Substitutions in a minibinder against a poplar Bet v I/major latex protein

The starting design is a helical minibinder of 75 residues, and it has no reliably defined position on its target, a Bet v I/major latex protein domain-containing protein from Populus. The structures and the changes in binding described here all come from computation, and none is measured.

Target sequence: MTYSKSIETKLNGATPDQFYKIFREQASLLRGICGDIVNDIQLADGTKTWKAAPGNRKWIHYSIAPSGNVMKVKDEVETVDDPTKTISFKVLTGAIRDNIIGFKLEVSDDNIARWTVAYTNVAPDDYLNLLESISKTVDNYYAQLN

Starting design: SDEEAARAIRSSAGDPYKAAKLLIAFNRSARQRGSARALAVVRQILAELRERFRDDEIARLPLDHLHEQFFGPGQ

The predicted pose of the binder on its target:
């Protein structure tokens, strides 16, 4: 049985297009923008580009508050839908694979970034809080730029 | 002052993430004041950082992104 849970972030600094573009084409920037949260990010398994496309794979190493433990996740892009600013990913490997099977970003024209996590067992509140922190940090980055 | 801001950024150049944050703040102030001289200093410091970290893939990409945001190809 697959369940889902979402967390939303109001965008006050980034436009929907700016926010989406980070994840759509520029995920490599997360190490620089979100360095306290994203410890490392690497293309995987022969993927040659940071542009998201079905089948493209990456490793992300996260620092989980408050413990500071590092969580290593390998994911694969499943779908990209630019008109709705939606990208879905499946979890391939990593410490969370037994529970978390996928996640999805949706960025609305109403300045909302929504992360939805698909899971099989335990509600993934720590991972959702981590995704929310990434969203707020990206939003703050653009608030300073704009 | 602009000289103090520039010194702070250059003194932080060993930490490209801290330097980038300070440079973003300096660029914002320079644009709000309409100061062409301050913007030239921003451009110079960013060029120094991009050269310093040109071989560091992780640090280089955020600095290249700032260059596009501040000074883009159409500027």

Each variant is built from the best design so far and compared with it. Substitutions always refer to the binder.

(1) The binder is modified through V41A and D55R, and its predicted affinity for the target falls. V41A shortens a hydrophobic side chain in helix 3, and D55R reverses a charge in a loop. Neither the starting design nor the variant settles into a dependable pose, so no contact explains the decline. Both substitutions are discarded.

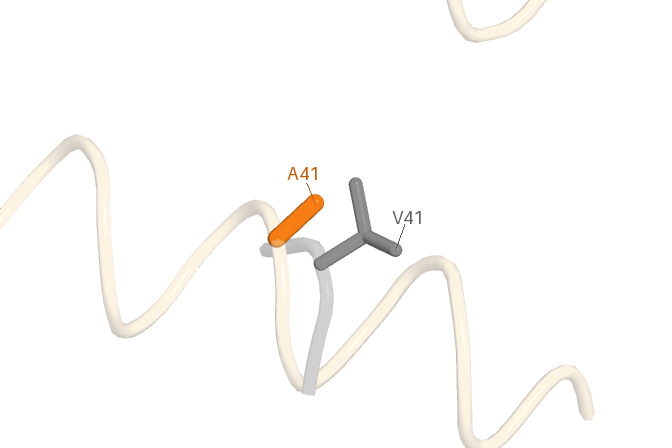
V41A, with no target residue near enough to draw; in the close-ups the old side chain is gray, the new one orange and target residues blue. These views use one predicted model apiece and draw its polar contacts as dashes; some don't hold up in repeat predictions, and the text doesn't count them.

(2) I24E and H65V render the binder less sticky toward the target in the prediction. The first puts a charge in place of a hydrophobic group in helix 2, and the second removes a ring capable of hydrogen bonding from helix 4. The pose remains uncertain, and the loss cannot be assigned to either change. The starting design is retained.

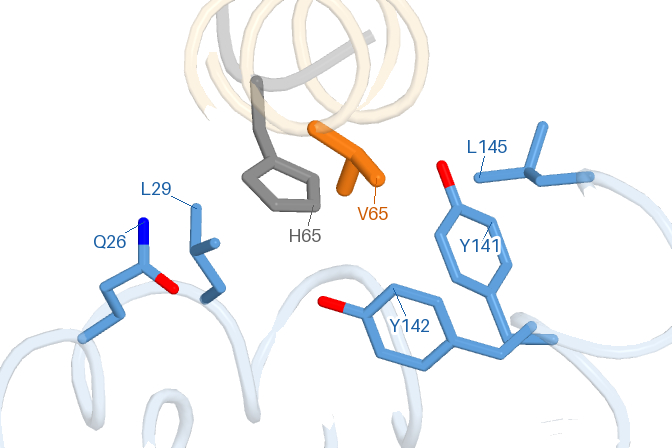
H65V, shown with target residues Q26, L29, Y141, Y142 and L145.

(3) With L66R and F70W, modelled binding drops. Both lie in helix 4, where a leucine becomes a long, positively charged residue and a phenyl ring becomes the larger indole. There is still no trustworthy placement from which to read a cause, and the pair is set aside.

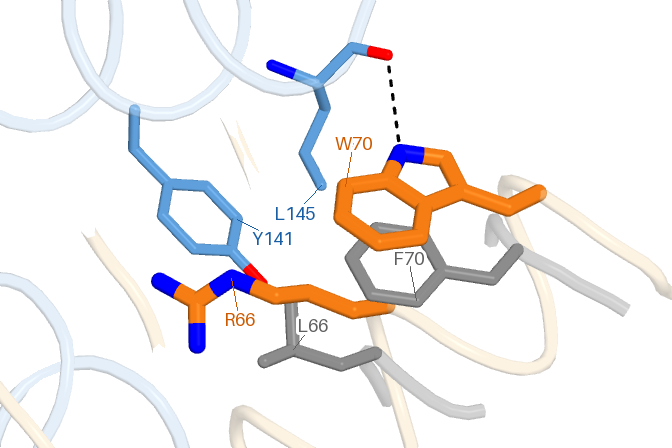
L66R and F70W, shown with target residues Y141 and L145.

(4) L66N is introduced alone, and predicted affinity falls. Asparagine is close to leucine in size, but it is polar and less favorable in a helix. Either property could matter, although without a defined pose an effect on the interface cannot be told from an effect on the fold. L66 stays.

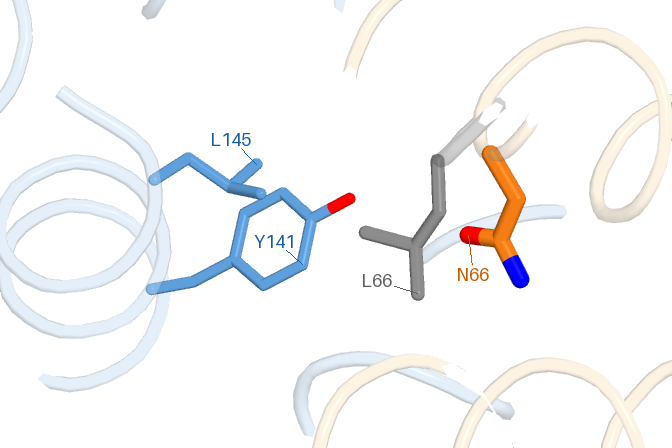
L66N, shown with target residues Y141 and L145.

(5) R28Y and L66I leave the binder less sticky by prediction. Helix 2 trades a positive charge for an aromatic ring, while helix 4 keeps a hydrophobic residue but gains a branch close to the backbone. The binder again lacks a settled position, so the result has no structural explanation. Neither change is kept.

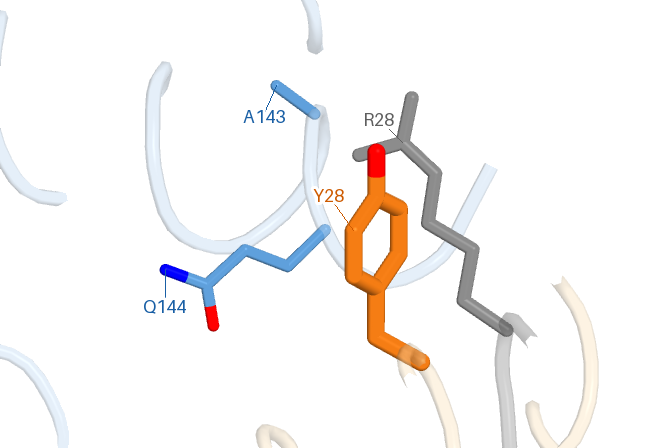
R28Y, shown with target residues A143 and Q144.

(6) With R28E, computed binding drops. This reverses a charge in helix 2, but the placement is too uncertain to establish any attraction or repulsion with the target. The starting design remains the best design so far.

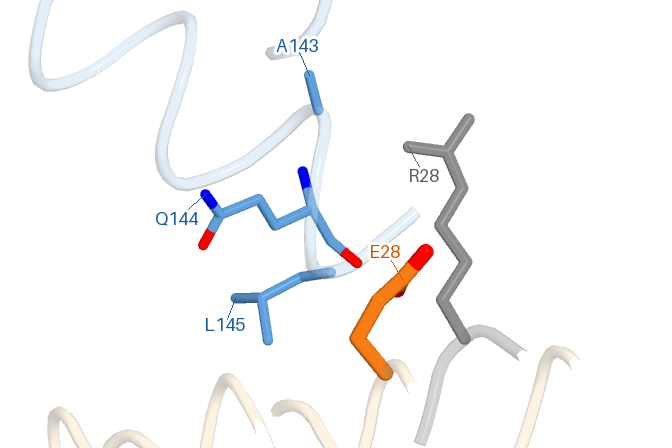
R28E, shown with target residues A143, Q144 and L145.

(7) The binder is altered through I58F and F70M, and its predicted affinity rises. It now adopts a well-defined pose, with both new helix 4 residues at the interface. F58 grazes target R31 and I41, and M70 rests against target L145. A flexible methionine may fit that leucine more readily than a rigid ring does, but the substitutions arrive together and neither can be credited alone. Both are carried forward.

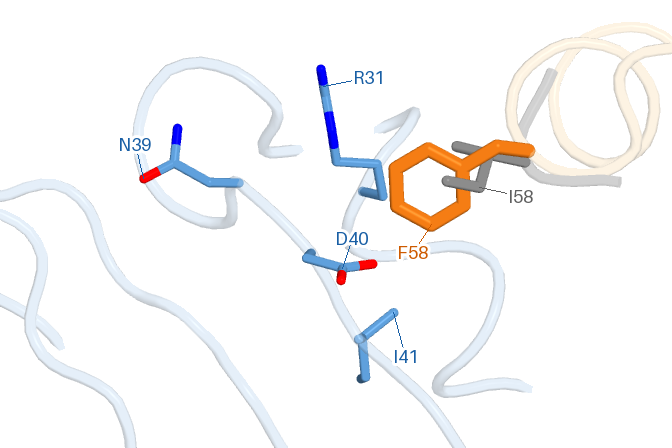
I58F, shown with target residues R31, N39, D40 and I41.

(8) L61E and P62F make the binder much stickier in the model. Before the change, these helix 4 residues engage little: L61 brushes target S28 and L29, and P62 brushes L29. Now E61 forms a hydrogen bond with target S28, and F62 packs against target G32, I33 and Y141. Binder F58 also gains packing against target S28 and W50. Because glycine has no side chain, target G32 plausibly leaves room for a ring to lie close to the helix, and removing proline may also make the binder's helix more regular. The share due to each substitution is unresolved, and the pair enters the best design so far.

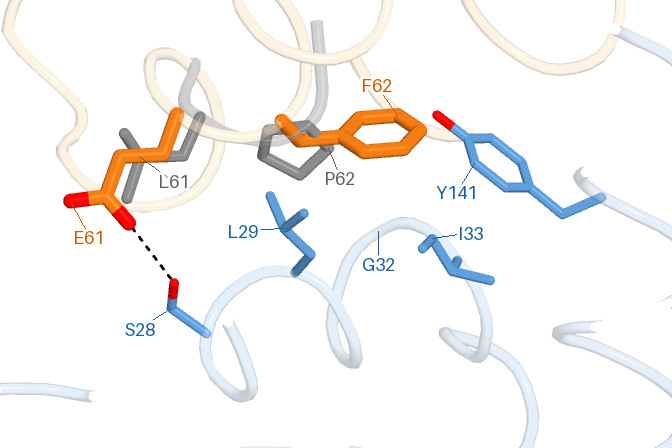
P62F and L61E, shown with target residues S28, L29, G32, I33 and Y141.

(9) With E57I and L66Y, modelled binding drops sharply. In helix 4, E57 has only a glancing contact with target W50, and I57 has no consistent partner. Y66 meets the same target residues as L66, namely Y141 and L145, but binder I24 loses its packing against L145. One reading is that the larger tyrosine crowds a patch shared by helices 2 and 4, although a contribution from E57I cannot be excluded. The variant is dropped.

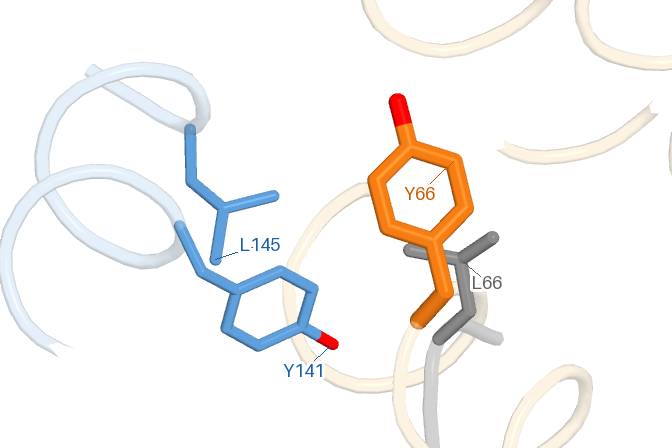
L66Y, shown with target residues Y141 and L145.

(10) Y17S and E57L are introduced, and predicted affinity holds about steady. In helix 2, Y17 packs against target G32. The smaller S17 keeps that contact and adds hydrogen bonds to the backbone of target G32 and G35. L57, like I57, has no lasting contact with the target. The new hydrogen bonds bring no net gain, perhaps because they replace bonds to water. The tolerance of an aliphatic residue at 57 also points toward L66Y as the likelier source of the previous loss, without proving it. Y17 and E57 are retained.

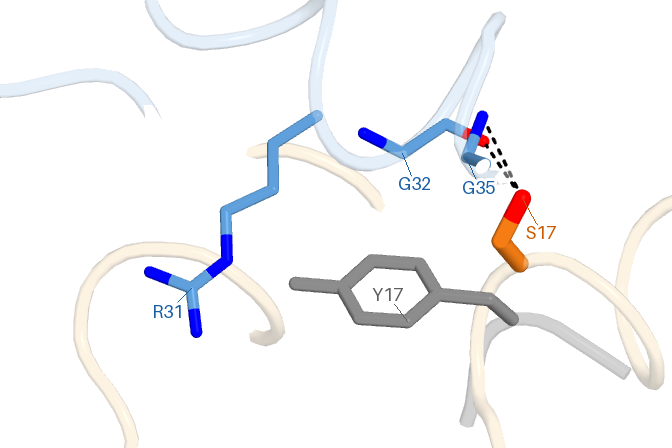
Y17S, shown with target residues R31, G32 and G35.

(11) I24V and F62H leave the binder about as sticky as before in the prediction. I24 reaches target Y141, Q144 and L145, whereas the shorter V24 keeps only Q144 and L145. H62 lies against target G32, I33 and Y141, as F62 does, which suggests that a more polar ring can serve there. The salt bridge between binder K21 and target D36 disappears with no evident net cost. The variant offers no advantage and is not adopted.

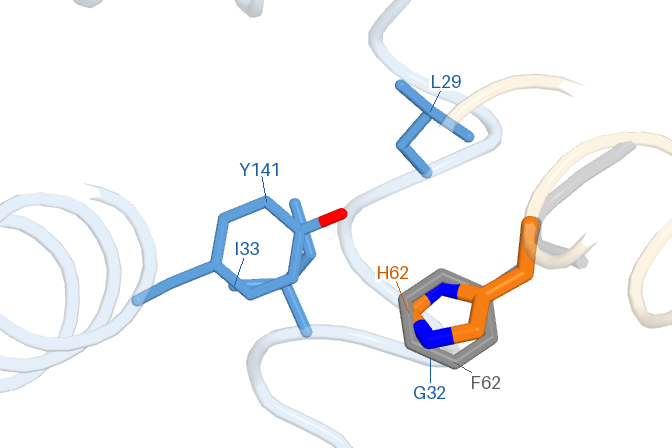
F62H, shown with target residues L29, G32, I33 and Y141.

(12) With F58I, which restores the starting residue, computed binding rises. F58 packs against target S28, I41 and W50, while I58 packs against target R31 and W50. The compact, branched side chain may fit better between the tryptophan ring and the aliphatic stem of the arginine. The phenylalanine introduced in variant 7 is therefore unnecessary once E61, F62 and M70 are present, and a substitution accepted as part of a pair can be worth retesting alone. I58 becomes part of the best design so far.

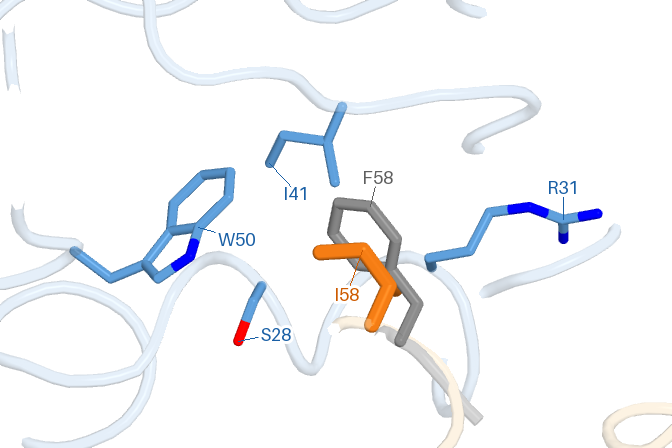
F58I, shown with target residues S28, R31, I41 and W50.

(13) The binder is modified through Y17F, and its predicted affinity is essentially unchanged. Both rings pack against target R31 and G32, so the tyrosine hydroxyl appears to contribute little. Together with the serine of variant 10, this suggests a permissive position. Y17 is kept.

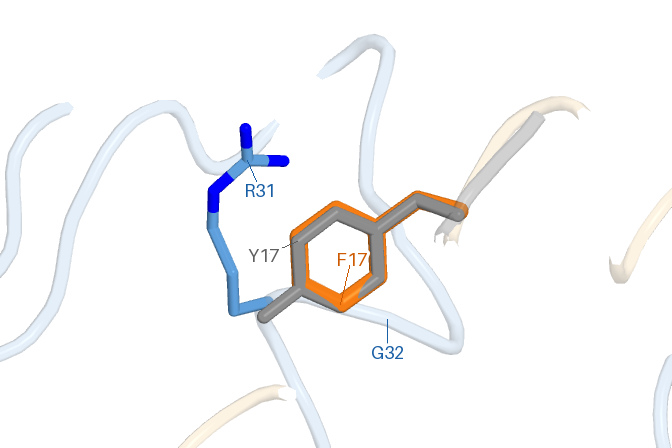
Y17F, shown with target residues R31 and G32.

(14) R28K renders the binder no more or less sticky in the model. Arginine and lysine both carry a positive charge, and each only skims target Q144 from helix 2. A conservative exchange at the edge of the interface would be expected to matter little. R28 remains.

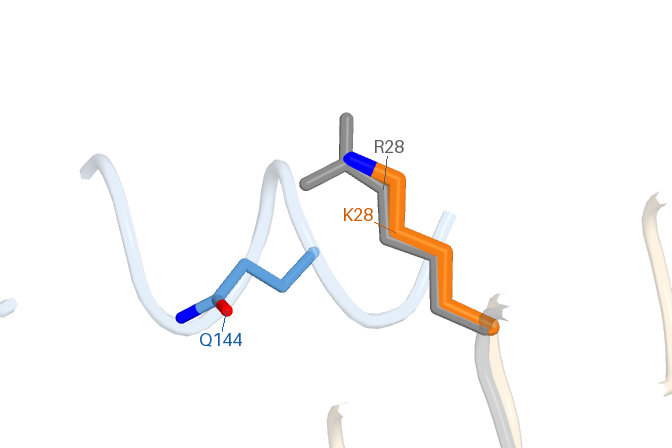
R28K, shown with target residue Q144.

(15) With E61M, modelled binding holds roughly level. The hydrogen bond from E61 to target S28 gives way to methionine packing against target S28 and W50. That bond is thus replaceable, possibly because the new nonpolar contact compensates for it. The best design so far keeps E61.

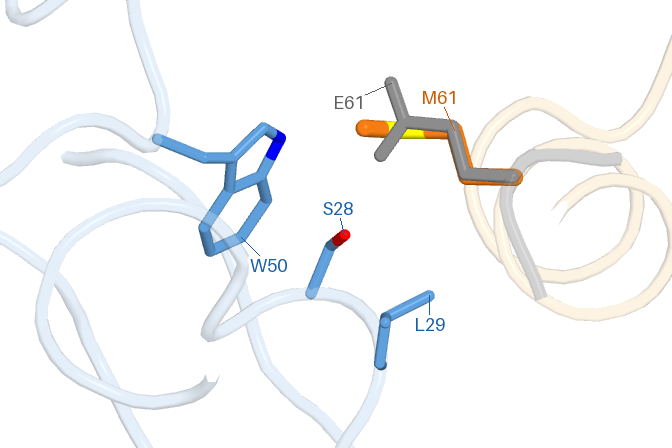
E61M, shown with target residues S28, L29 and W50.

(16) F62K and M70L are introduced, and predicted affinity falls steeply. K62 still touches target G32 and forms a hydrogen bond to its backbone, but the packing against target I33 and Y141 is gone. L70 only just reaches target L145, against which M70 sits firmly. Elsewhere, binder Y17 loses target R31, binder I24 loses target Y141, and the salt bridge from binder K21 to target D36 breaks. Binder E57 and E61 gain salt bridges with target R31, yet these do not make up the deficit. Loss of the ring at 62 is a plausible cause, given that histidine is tolerated there, but M70L may share responsibility. Both are rejected.

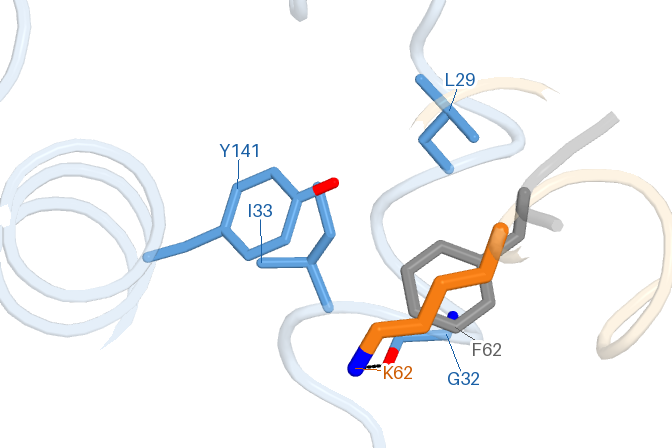
F62K, shown with target residues L29, G32, I33 and Y141.

(17) E61S and Q69F make the binder less sticky by prediction. The short S61 loses the hydrogen bond to target S28 and only grazes target L29. Further along helix 4, F69 keeps the contacts of Q69 with target Y142 and L145 and extends to N146. Since glutamate and methionine both work at 61, serine may simply lack the necessary reach, although the ring at 69 could also fit poorly. Neither is carried forward.

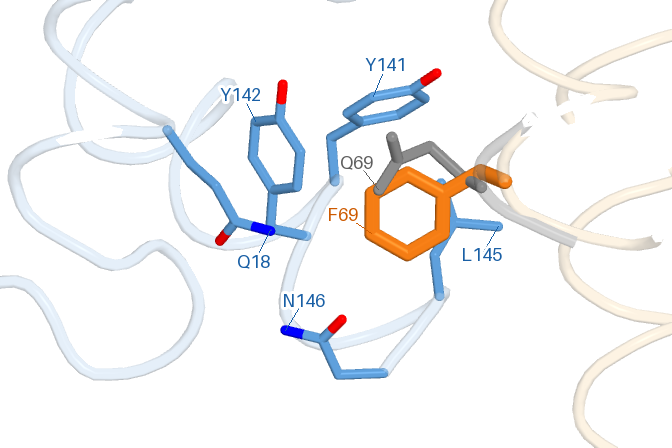
Q69F, shown with target residues Q18, Y141, Y142, L145 and N146.

(18) With I24F and I58N, computed binding drops heavily. F24 contacts target Y141, Q144 and L145, as I24 does. N58 gives up the packing against target R31 and W50 for a hydrogen bond to the backbone of target I41. Binder F62 moves off target I33 and Y141 and onto L29, and binder H65 loses its hydrogen bond to target Y142. These changes suggest that helix 4 has shifted, whether from extra bulk at 24, the loss of hydrophobic contact at 58, or both. The variant is discarded.

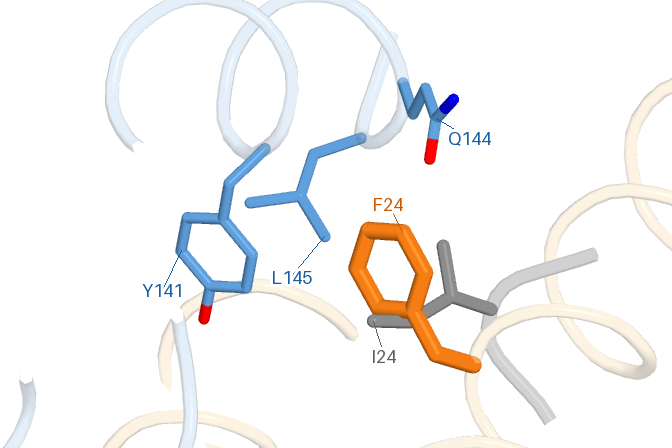
I24F, shown with target residues Y141, Q144 and L145.

The best design overall is variant 12, which differs from the start by L61E, P62F and F70M. It has a well-defined modelled interface and is predicted to bind far better than the starting design.

Final design: SDEEAARAIRSSAGDPYKAAKLLIAFNRSARQRGSARALAVVRQILAELRERFRDDEIAREFLDHLHEQMFGPGQ

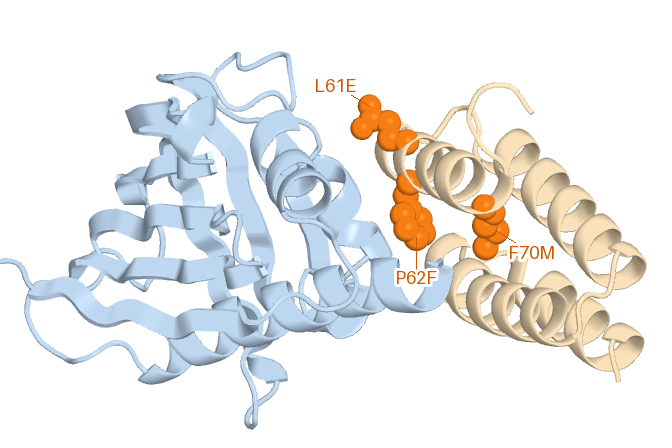
The whole final complex, with the target in pale blue, the binder in pale orange and the side chains that differ from the start as orange spheres.

On this target, the predictions favor a binder that lays helix 4 across two helical stretches, target S28 to D36 and Y141 to L145, with support from helix 2. Binder position 62 appears to need a ring, phenylalanine or histidine, against target G32, I33 and Y141. Position 58 does best with isoleucine against target R31 and W50, and position 61 accepts a side chain long enough to engage target S28, either glutamate or methionine. Binder H65 packs against target L29, Y141 and Y142 and forms hydrogen bonds with the tyrosines, although it is never varied in a defined pose. Binder I24, L66, Q69 and M70 gather around target L145, where moderately sized, mostly aliphatic side chains are preferred. Binder positions 17 and 57 look permissive, 28 accepts lysine for arginine, and the salt bridge from binder K21 to target D36 seems dispensable.

The predictions argue against aromatic bulk at binder positions 24, 66 and 69, lysine at 62, leucine at 70, and short polar residues at 58 and 61, with the caution that each is tested only alongside another substitution. Throughout, they favor preserving close nonpolar packing over exchanging it for new hydrogen bonds or salt bridges.